# Designing a nanobody against an archaeal ArnR1-like protein

The target is an ArnR1-like winged helix-turn-helix domain-containing protein from Archaea.

Target sequence: MSDIGIVLSNPLRAKIFKAICEGEDPENVAKRARIPTLLLKREIDFLIEKGIIELSDNRYVPTEKGRKIYESIEW

Starting nanobody, numbered sequentially along the chain: QVQLVESGGGLVQAGGSLRLSCAASGIDISRFPMAWYRQDPGKQRALVARIGIFGRTKYDDSVKGRFTISRDNAKNTVHLQMNSLKPEDTAVYYCNARSGYLDLNYWGQGTQVTVSS

Predicted complex (target, then binder):
Amino acid sequence: MSDIGIVLSNPLRAKIFKAICEGEDPENVAKRARIPTLLLKREIDFLIEKGIIELSDNRYVPTEKGRKIYESIEW
Amino acid sequence: QVQLVESGGGLVQAGGSLRLSCAASGIDISRFPMAWYRQDPGKQRALVARIGIFGRTKYDDSVKGRFTISRDNAKNTVHLQMNSLKPEDTAVYYCNARSGYLDLNYWGQGTQVTVSS
């Protein structure tokens, strides 16, 4: 499964990823969608493990790989 | 409250140029894909040009080489430079900001571009 497919195959993961790219705190995404904190952490950890996002200056941000995925989703 | 305000439209002779501006408030455009759409009477809005958060641009084939979309994140504005204008470019042009995670589109009120022969 492609990196784009990994993100899009899970609607929650896709929403968390888009929010991170759009500069939103993923905790706000979880609150709006009423998502348990543990599930949010699992999805964030998965995206980090795949090299799609990273923690930088106490914020989650997309990696170069993540930026390319986001550009493909929006086109 | 999010507001997009287009300006720079008007009447111009064929072959001329216009520069459209979109001033945004209530959002930080550096966090949004931005676009220009046009609407002909009785038709749905059609994409003219878009610019992603990370700078990638895309254009409708009919405007490639003539129009350039750009963003100025510091001024919270988006522009459409329209060169070599044709009467077929006559339309109302709308600024658009899209939030992928909210599944929302924000629209301006539009600015009229009229290209005379």
């Amino acid at each position: 499964m492609s990196d784009i497919g990994i993100v899009l195959s899970n609607p929650l993961r896709a929403k968390i990823f888009k929010a991170i790219c759009e500069g939103e705190d993923p905790e706000n995404v979880a609150k709006r969608a009423r998502i348990p904190t543990l599930l949010l952490k699992r999805e964030i950890d998965f995206l980090i493990e795949k090299g799609i996002i990273e923690l930088s200056d106490n914020r989650y941000v997309p990696t170069e790989k993540g930026r390319k995925i986001y550009e493909s989703i929006e086109w | 409250q999010v507001q997009l305000v287009e300006s720079g439209g008007g009447l111009v002779q064929a072959g001329g140029s216009l520069r459209l501006s979109c001033a945004a408030s209530g959002i930080d455009i550096s966090r949004f894909p931005m676009a220009w759409y046009r609407q002909d009477p009785g038709k749905q809005r059609a994409l003219v040009a878009r610019i992603g958060i990370f700078g990638r641009t895309k254009y409708d084939d009919s405007v490639k080489g003539r129009f350039t979309i750009s963003r100025d994140n510091a001024k919270n504005t988006v522009h459409l430079q329209m060169n070599s204008l044709k009467p077929e470019d006559t339309a109302v042009y709308y600024c658009n900001a899209r939030s992928g995670y909210l599944d929302l589109n924000y629209w301006g009120q539009g600015t009229q571009v009229t290209v005379s022969s």

Every structure here is computed, and every binding outcome is a prediction drawn from those structures, with nothing measured.

## Across the CDR loops

Q: Binder I53 rests against target E22 and Y70, binder F54 lies on target R67, Y70 and E71, and binder L102 grazes target R32. What does I53V+F54L+L102I do?

A: Predicted binding is greatly reduced, and the nanobody has no reliable placement on the target. The smaller side chains at 53 and 54 may cover the surface around target Y70 less well, although no mutation is tested alone. The starting design remains the parent, the best design so far and the base for the next variant.

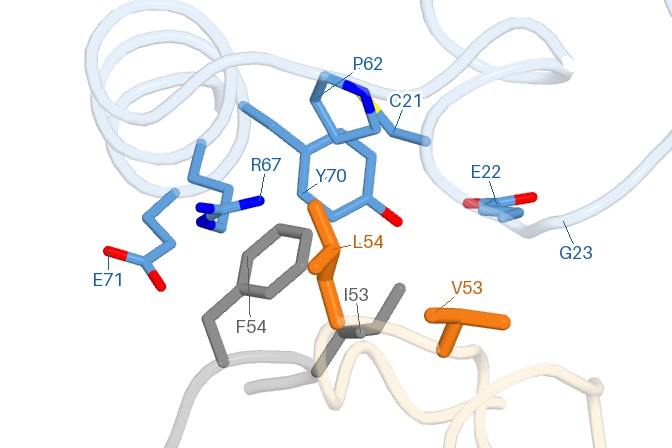
F54L and I53V near target E22, R67, Y70 and E71, with old side chains in gray, new ones in orange and target residues in blue. Only one of the repeated predictions is pictured each time, with dashes for its possible hydrogen bonds; some don't hold up in repeat predictions, and the text doesn't count them.

Q: In the binder's CDR2, G52 brushes target W75, K58 leans on it, and R56 meets target E71. How does G52Y+R56Y+K58M fare?

A: Predicted binding is sharply reduced, with no convincing complex, so the parent stays. A tyrosine may not fit where glycine sits, and losing two positive charges near an acidic stretch of the target could also hurt.

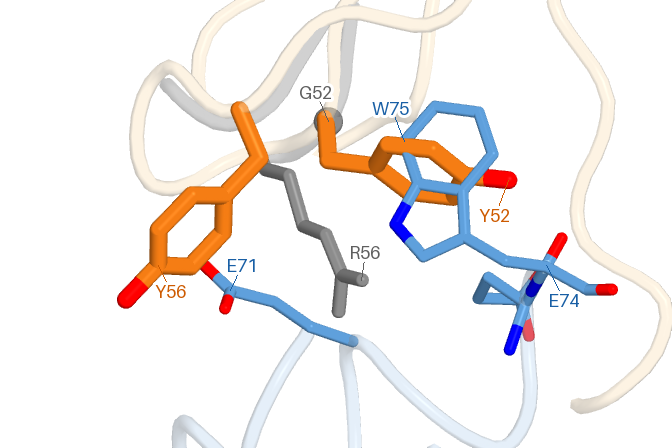
R56Y and G52Y, overlaid on the parent's pose, with target E71, E74 and W75.

Q: Binder R50 lies against target W75, binder I51 just reaches it, and binder R98 forms a salt bridge with target E74. What follows from R50L+I51L+R98N?

A: This variant has much reduced predicted binding and is set aside. Its placement is uncertain. Neutral asparagine cannot keep the salt bridge, which is one plausible cause among the three changes.

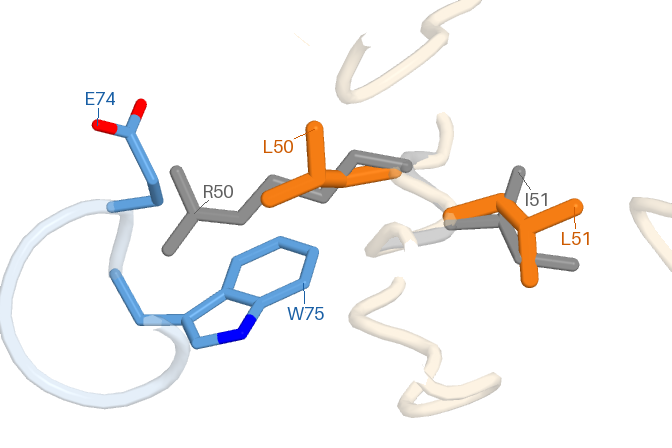
R50L and I51L, overlaid on the parent's pose, with target E74 and W75.

Q: Binder G52 skims target W75, binder F54 covers target R67, Y70 and E71, and the backbone of binder G100 hydrogen-bonds to target E22. What about G52Y+F54D+G100D?

A: Predicted binding is heavily reduced, no dependable pose emerges, and the parent is kept. The new aspartates may be repelled by target E22 and E71. The missing ring at 54 and the bulk at 52 are also possible causes.

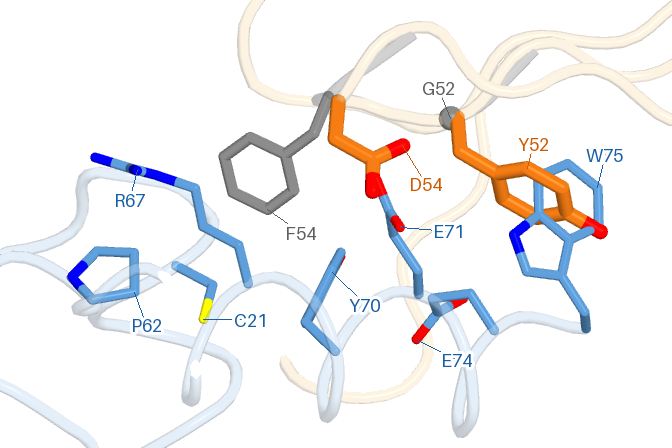
F54D and G52Y, overlaid on the parent's pose, near target R67, Y70, E71 and W75.

Q: Binder R31 touches target E22 and hydrogen-bonds to the backbone of target G23, while binder R50 contacts target W75. Binder Y101 sits among target K18, A19, E24 and V29, its backbone bonded to target K15. How does R31K+R50D+Y101K compare?

A: Predicted binding is far reduced, and the variant is dropped. Without a trustworthy complex the cause stays open, but reversing the charge at 50 probably suits the target's acidic end poorly, and lysine at 101 would approach the target's own lysines.

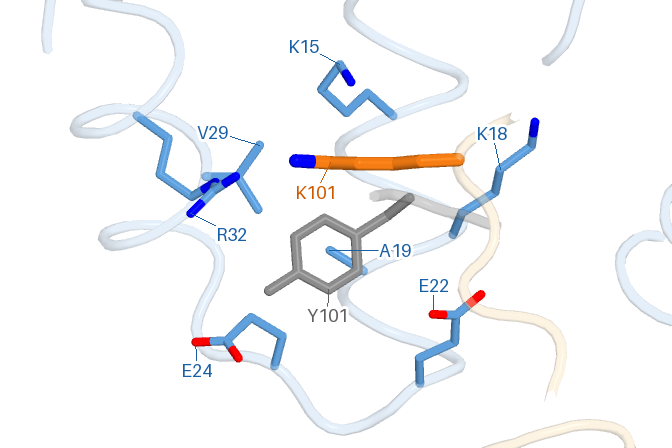
Y101K, overlaid on the parent's pose, near target K15, K18, A19, E24 and V29.

## Around target E74, W75 and E22

Q: Binder R98 pairs its positive charge with target E74. What happens with R98L alone?

A: Predicted binding is greatly reduced, and the nanobody loses its defined placement. Leucine offers neither charge nor side-chain hydrogen bonds, which suggests that the salt bridge is an anchor. The parent keeps R98.

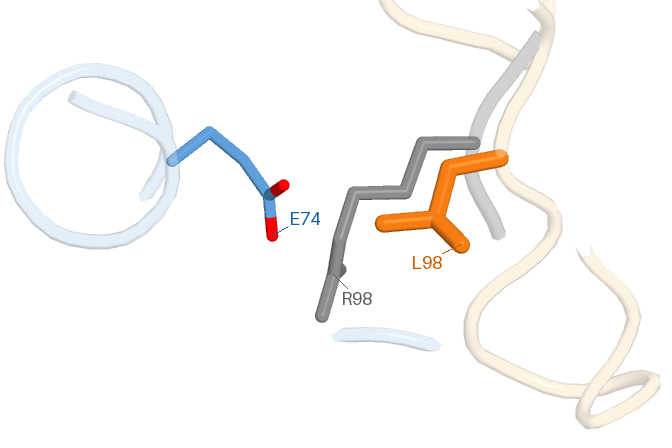
R98L, overlaid on the parent's pose, with target E74.

Q: Binder R50 rests on target W75. What is the effect of R50Y?

A: The result is strongly reduced predicted binding, with no reliable pose, so R50 stays. Aromatic rings often pair well with tryptophan, but this site may need a flexible, positive side chain. W75 ends the modelled target chain, so its terminal carboxylate could contribute to that preference.

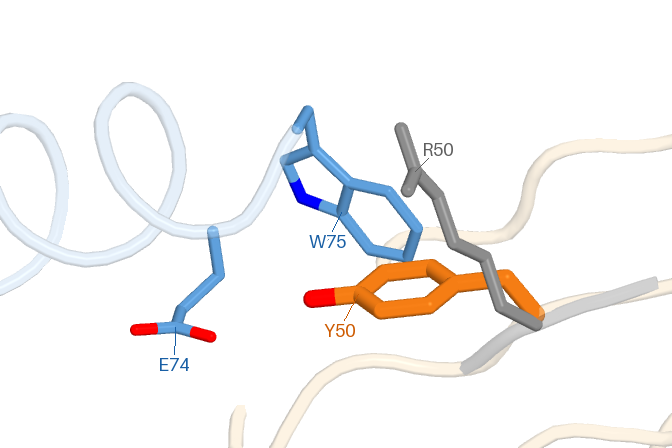
R50Y, overlaid on the parent's pose, with target E74 and W75.

Q: Binder S99 makes a hydrogen bond to target E22. What does S99H bring?

A: Predicted binding is reduced, though less severely than in the preceding variants, and the parent stands. The pose is again uncertain. Histidine can form hydrogen bonds, but its ring probably cannot reproduce the short reach of serine's hydroxyl.

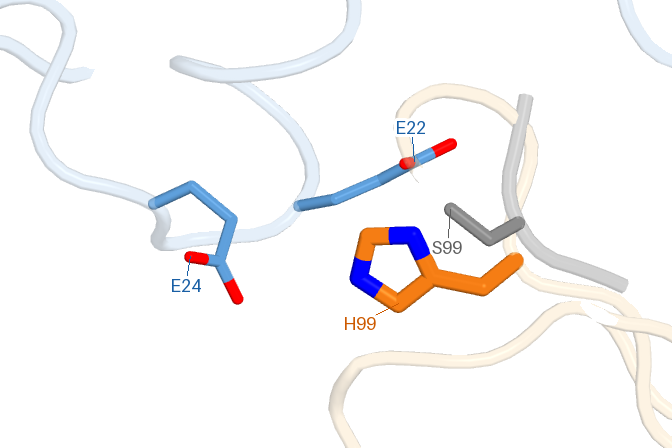
S99H with target E22 and E24.

Q: Binder F32 has no lasting target contact, binder P33 touches target E74, and binder R50 touches target W75. How does F32Y+P33K+R50K do?

A: Predicted binding is improved, and this variant becomes the parent. Binder K33 adds a salt bridge to target E74, and binder K50 stays against target W75 while hydrogen-bonding to its backbone. Binder Y32 still makes no steady contact, and binder Y101 loses its backbone bond to target K15. The lysines plausibly complement the target's acidic end, but the gain belongs to the three mutations together.

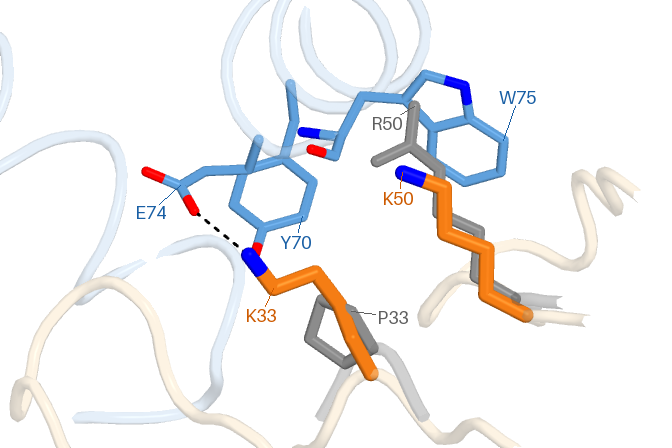
P33K and R50K with target Y70, E74 and W75.

Q: Binder T57 makes only glancing contact with target W75. What comes of T57R?

A: Predicted binding is essentially unchanged, and the mutation is not carried forward. Arginine grazes target W75 much as threonine does. Extra positive charge seems to add little when it finds no partner.

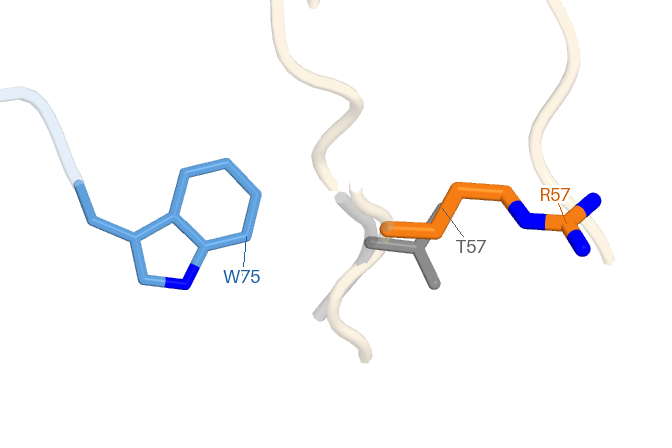
T57R with target W75.

## CDR3 and its partners in CDR2

Q: Binder Y101 now touches target K15, K18, A19, E24 and V29, hydrogen-bonds to target R32, and bonds through its backbone to target E22. Binder K50 holds target W75, and binder L102 brushes target E22 and R32. What does K50Y+Y101F+L102F do?

A: Predicted binding is sharply reduced, no credible complex forms, and the parent is retained. Tyrosine at 50 is the leading suspect, since it is harmful alone in the starting design and here removes the lysine that bonds to target W75. The phenylalanines may also contribute.

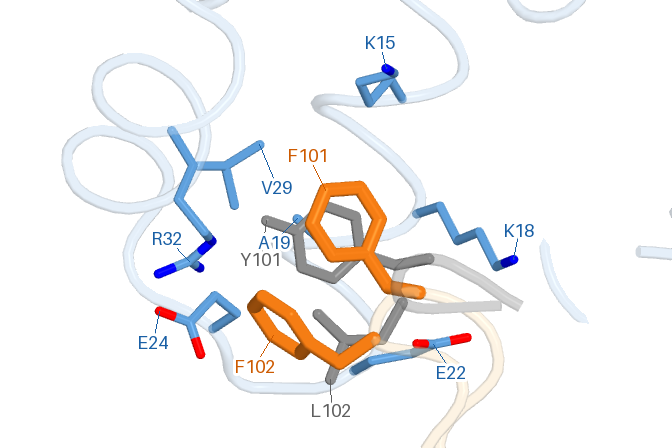
Y101F and L102F near target K18, E22, E24, V29 and R32.

Q: Binder F54 lies among target C21, P62, R67, Y70 and E71. Binder R56 touches target E71 and W75 and bonds to the E71 backbone, and binder Y101 has the contacts just described. What is the outcome of F54K+R56H+Y101F?

A: Predicted binding is greatly reduced, with no settled pose, and the variant is discarded. Lysine at 54 trades a broad nonpolar ring for a charge near target R67, and histidine at 56 may be too short to reach the target backbone. Neither explanation is tested separately.

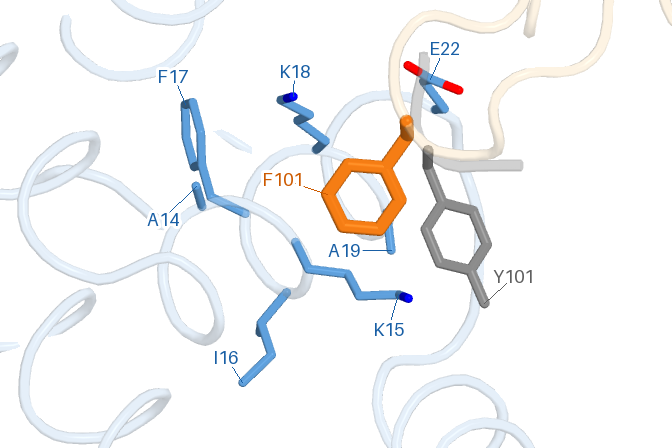
Y101F, overlaid on the parent's pose, near target K15, K18, A19 and E22.

Q: Binder Y101 spans the target patch around K18, A19 and V29, with hydrogen bonds to target E22 and R32. How does Y101V fare alone?

A: Predicted binding is about unchanged, and the parent keeps tyrosine. Valine touches target K18, A19, E22 and V29 and preserves the backbone bond to E22, while binder L102 gains contact with target E24. The ring and its bond to target R32 therefore appear dispensable when the nonpolar contact and backbone bond remain.

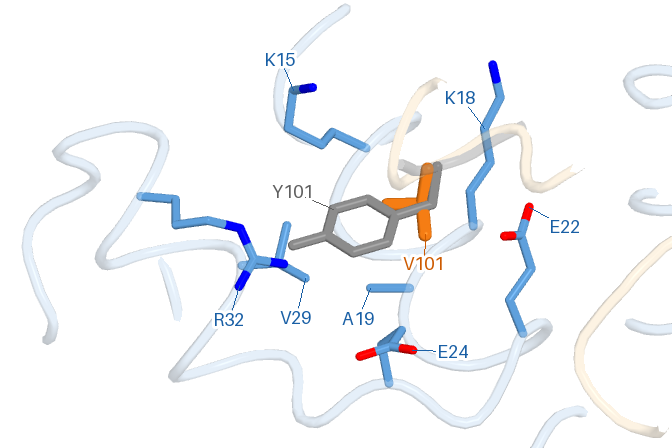
Y101V near target K18, A19, E22, V29 and R32.

Q: Binder T57 skims target W75, binder G100 bonds through its backbone to target E22, and binder D103 has no persistent contact. What about T57I+G100L+D103N?

A: This variant has improved predicted binding and takes over as parent. Binder L100 keeps the backbone bond and reaches target K18, Y70, I73 and E74, while binder K33 gains contact with target W75. Neither I57 nor N103 in the binder engages the target steadily. Leucine probably fills space between two target helices that glycine leaves empty, although its effect is not isolated from the other mutations, one of which removes a negative charge.

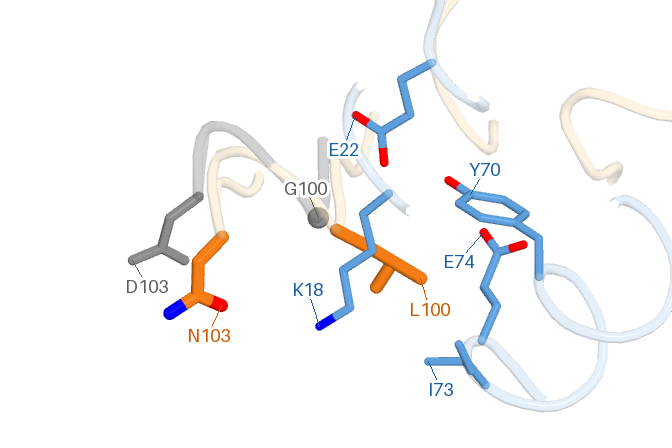
G100L and D103N with target K18, E22, Y70, I73 and E74.

## The target's W75 and E22 patches

Q: Binder G52 sits at the very edge of contact with target W75. What does G52V do?

A: Predicted binding is heavily reduced, the pose becomes unreliable, and glycine stays. Together with the two variants containing G52Y, this suggests that there is little room for a side chain, or that the loop needs a backbone shape that favors glycine.

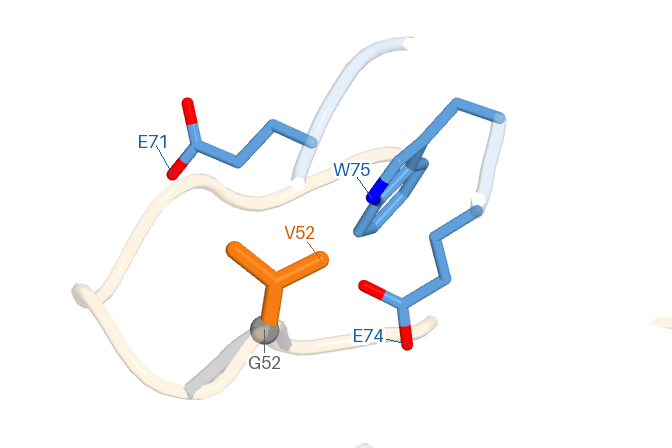
G52V, overlaid on the parent's pose, with target E71, E74 and W75.

Q: Binder K58 leans against target W75. What follows from K58D?

A: Predicted binding is improved, making this the new parent. Aspartate keeps the contact with target W75 and adds a hydrogen bond, plausibly by accepting one from the indole NH. A well-placed acceptor seems to matter more here than matching the region's overall charge.

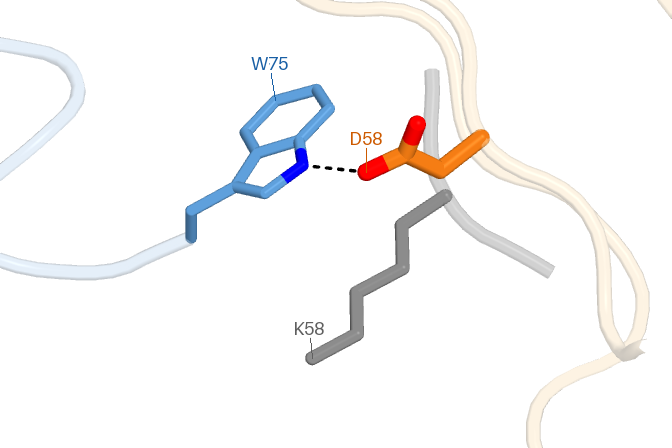
K58D with target W75.

Q: Binder D58 hydrogen-bonds to target W75, and binder S99 to target E22. Binder Y101 touches target K15, K18, A19, E24 and V29, with its backbone bonded to E22. How does D58W+S99F+Y101F compare?

A: Predicted binding is greatly reduced, so the parent stands. Binder W58 and F99 still touch target W75 and E22 respectively, but both hydrogen bonds are gone. Binder F101 keeps its backbone bond and exchanges contact with target K15 for R32. Elsewhere, binder K33 meets target E74, binder L102 meets target R32, and binder R56 bonds to the backbone of target E71. These gains apparently cannot offset replacing two small polar partners with bulky rings.

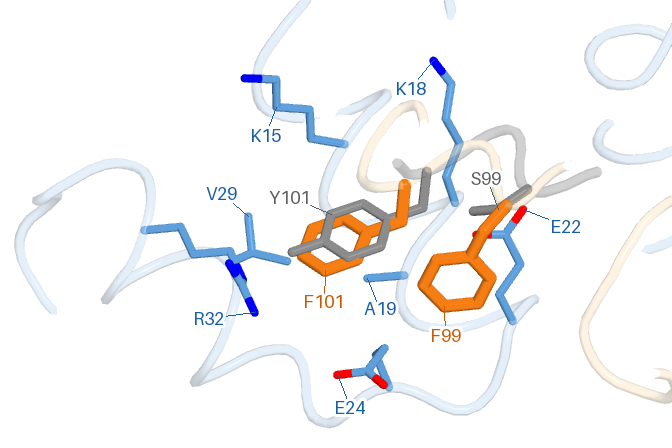
Y101F and S99F near target K18, E22, E24, V29 and R32.

## The whole interface

The best design is the K58D variant, which carries F32Y+P33K+R50K+T57I+K58D+G100L+D103N relative to the start. Its predicted binding is greatly improved over the starting nanobody, and its interface is modelled with confidence.

Final sequence: QVQLVESGGGLVQAGGSLRLSCAASGIDISRYKMAWYRQDPGKQRALVAKIGIFGRIDYDDSVKGRFTISRDNAKNTVHLQMNSLKPEDTAVYYCNARSLYLNLNYWGQGTQVTVSS

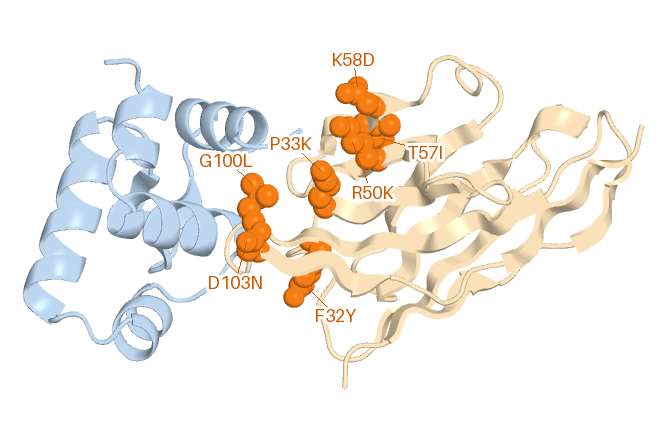
The final complex, with the target in pale blue, the binder in pale orange and side chains that differ from the start as orange spheres.

At target E74 and W75, the predictions favor precisely placed charged side chains on the binder: R98 for the salt bridge to E74, and K50 and D58 for hydrogen bonds to W75. Binder K33 and R56 also rest on that tryptophan, and the earlier K33 salt bridge is absent from the final model. Single mutations support R98 and D58 directly, whereas the two lysines are supported only as part of a group.

Around target E22, the favored binder keeps hydrogen bonds from a small S99 and from the backbone at 100 and 101, with binder R31 engaging target G23 and E24. Nonpolar side chains, binder I53, F54 and L100, surround target Y70. Binder position 101 accepts either tyrosine or valine against target A19 and V29.

The predictions argue against bulk at binder positions 52 and 99, tyrosine at 50, and loss of the positive charge at 98. Smaller or charged replacements for binder F54 also look unfavorable, though that evidence comes only from combined mutations.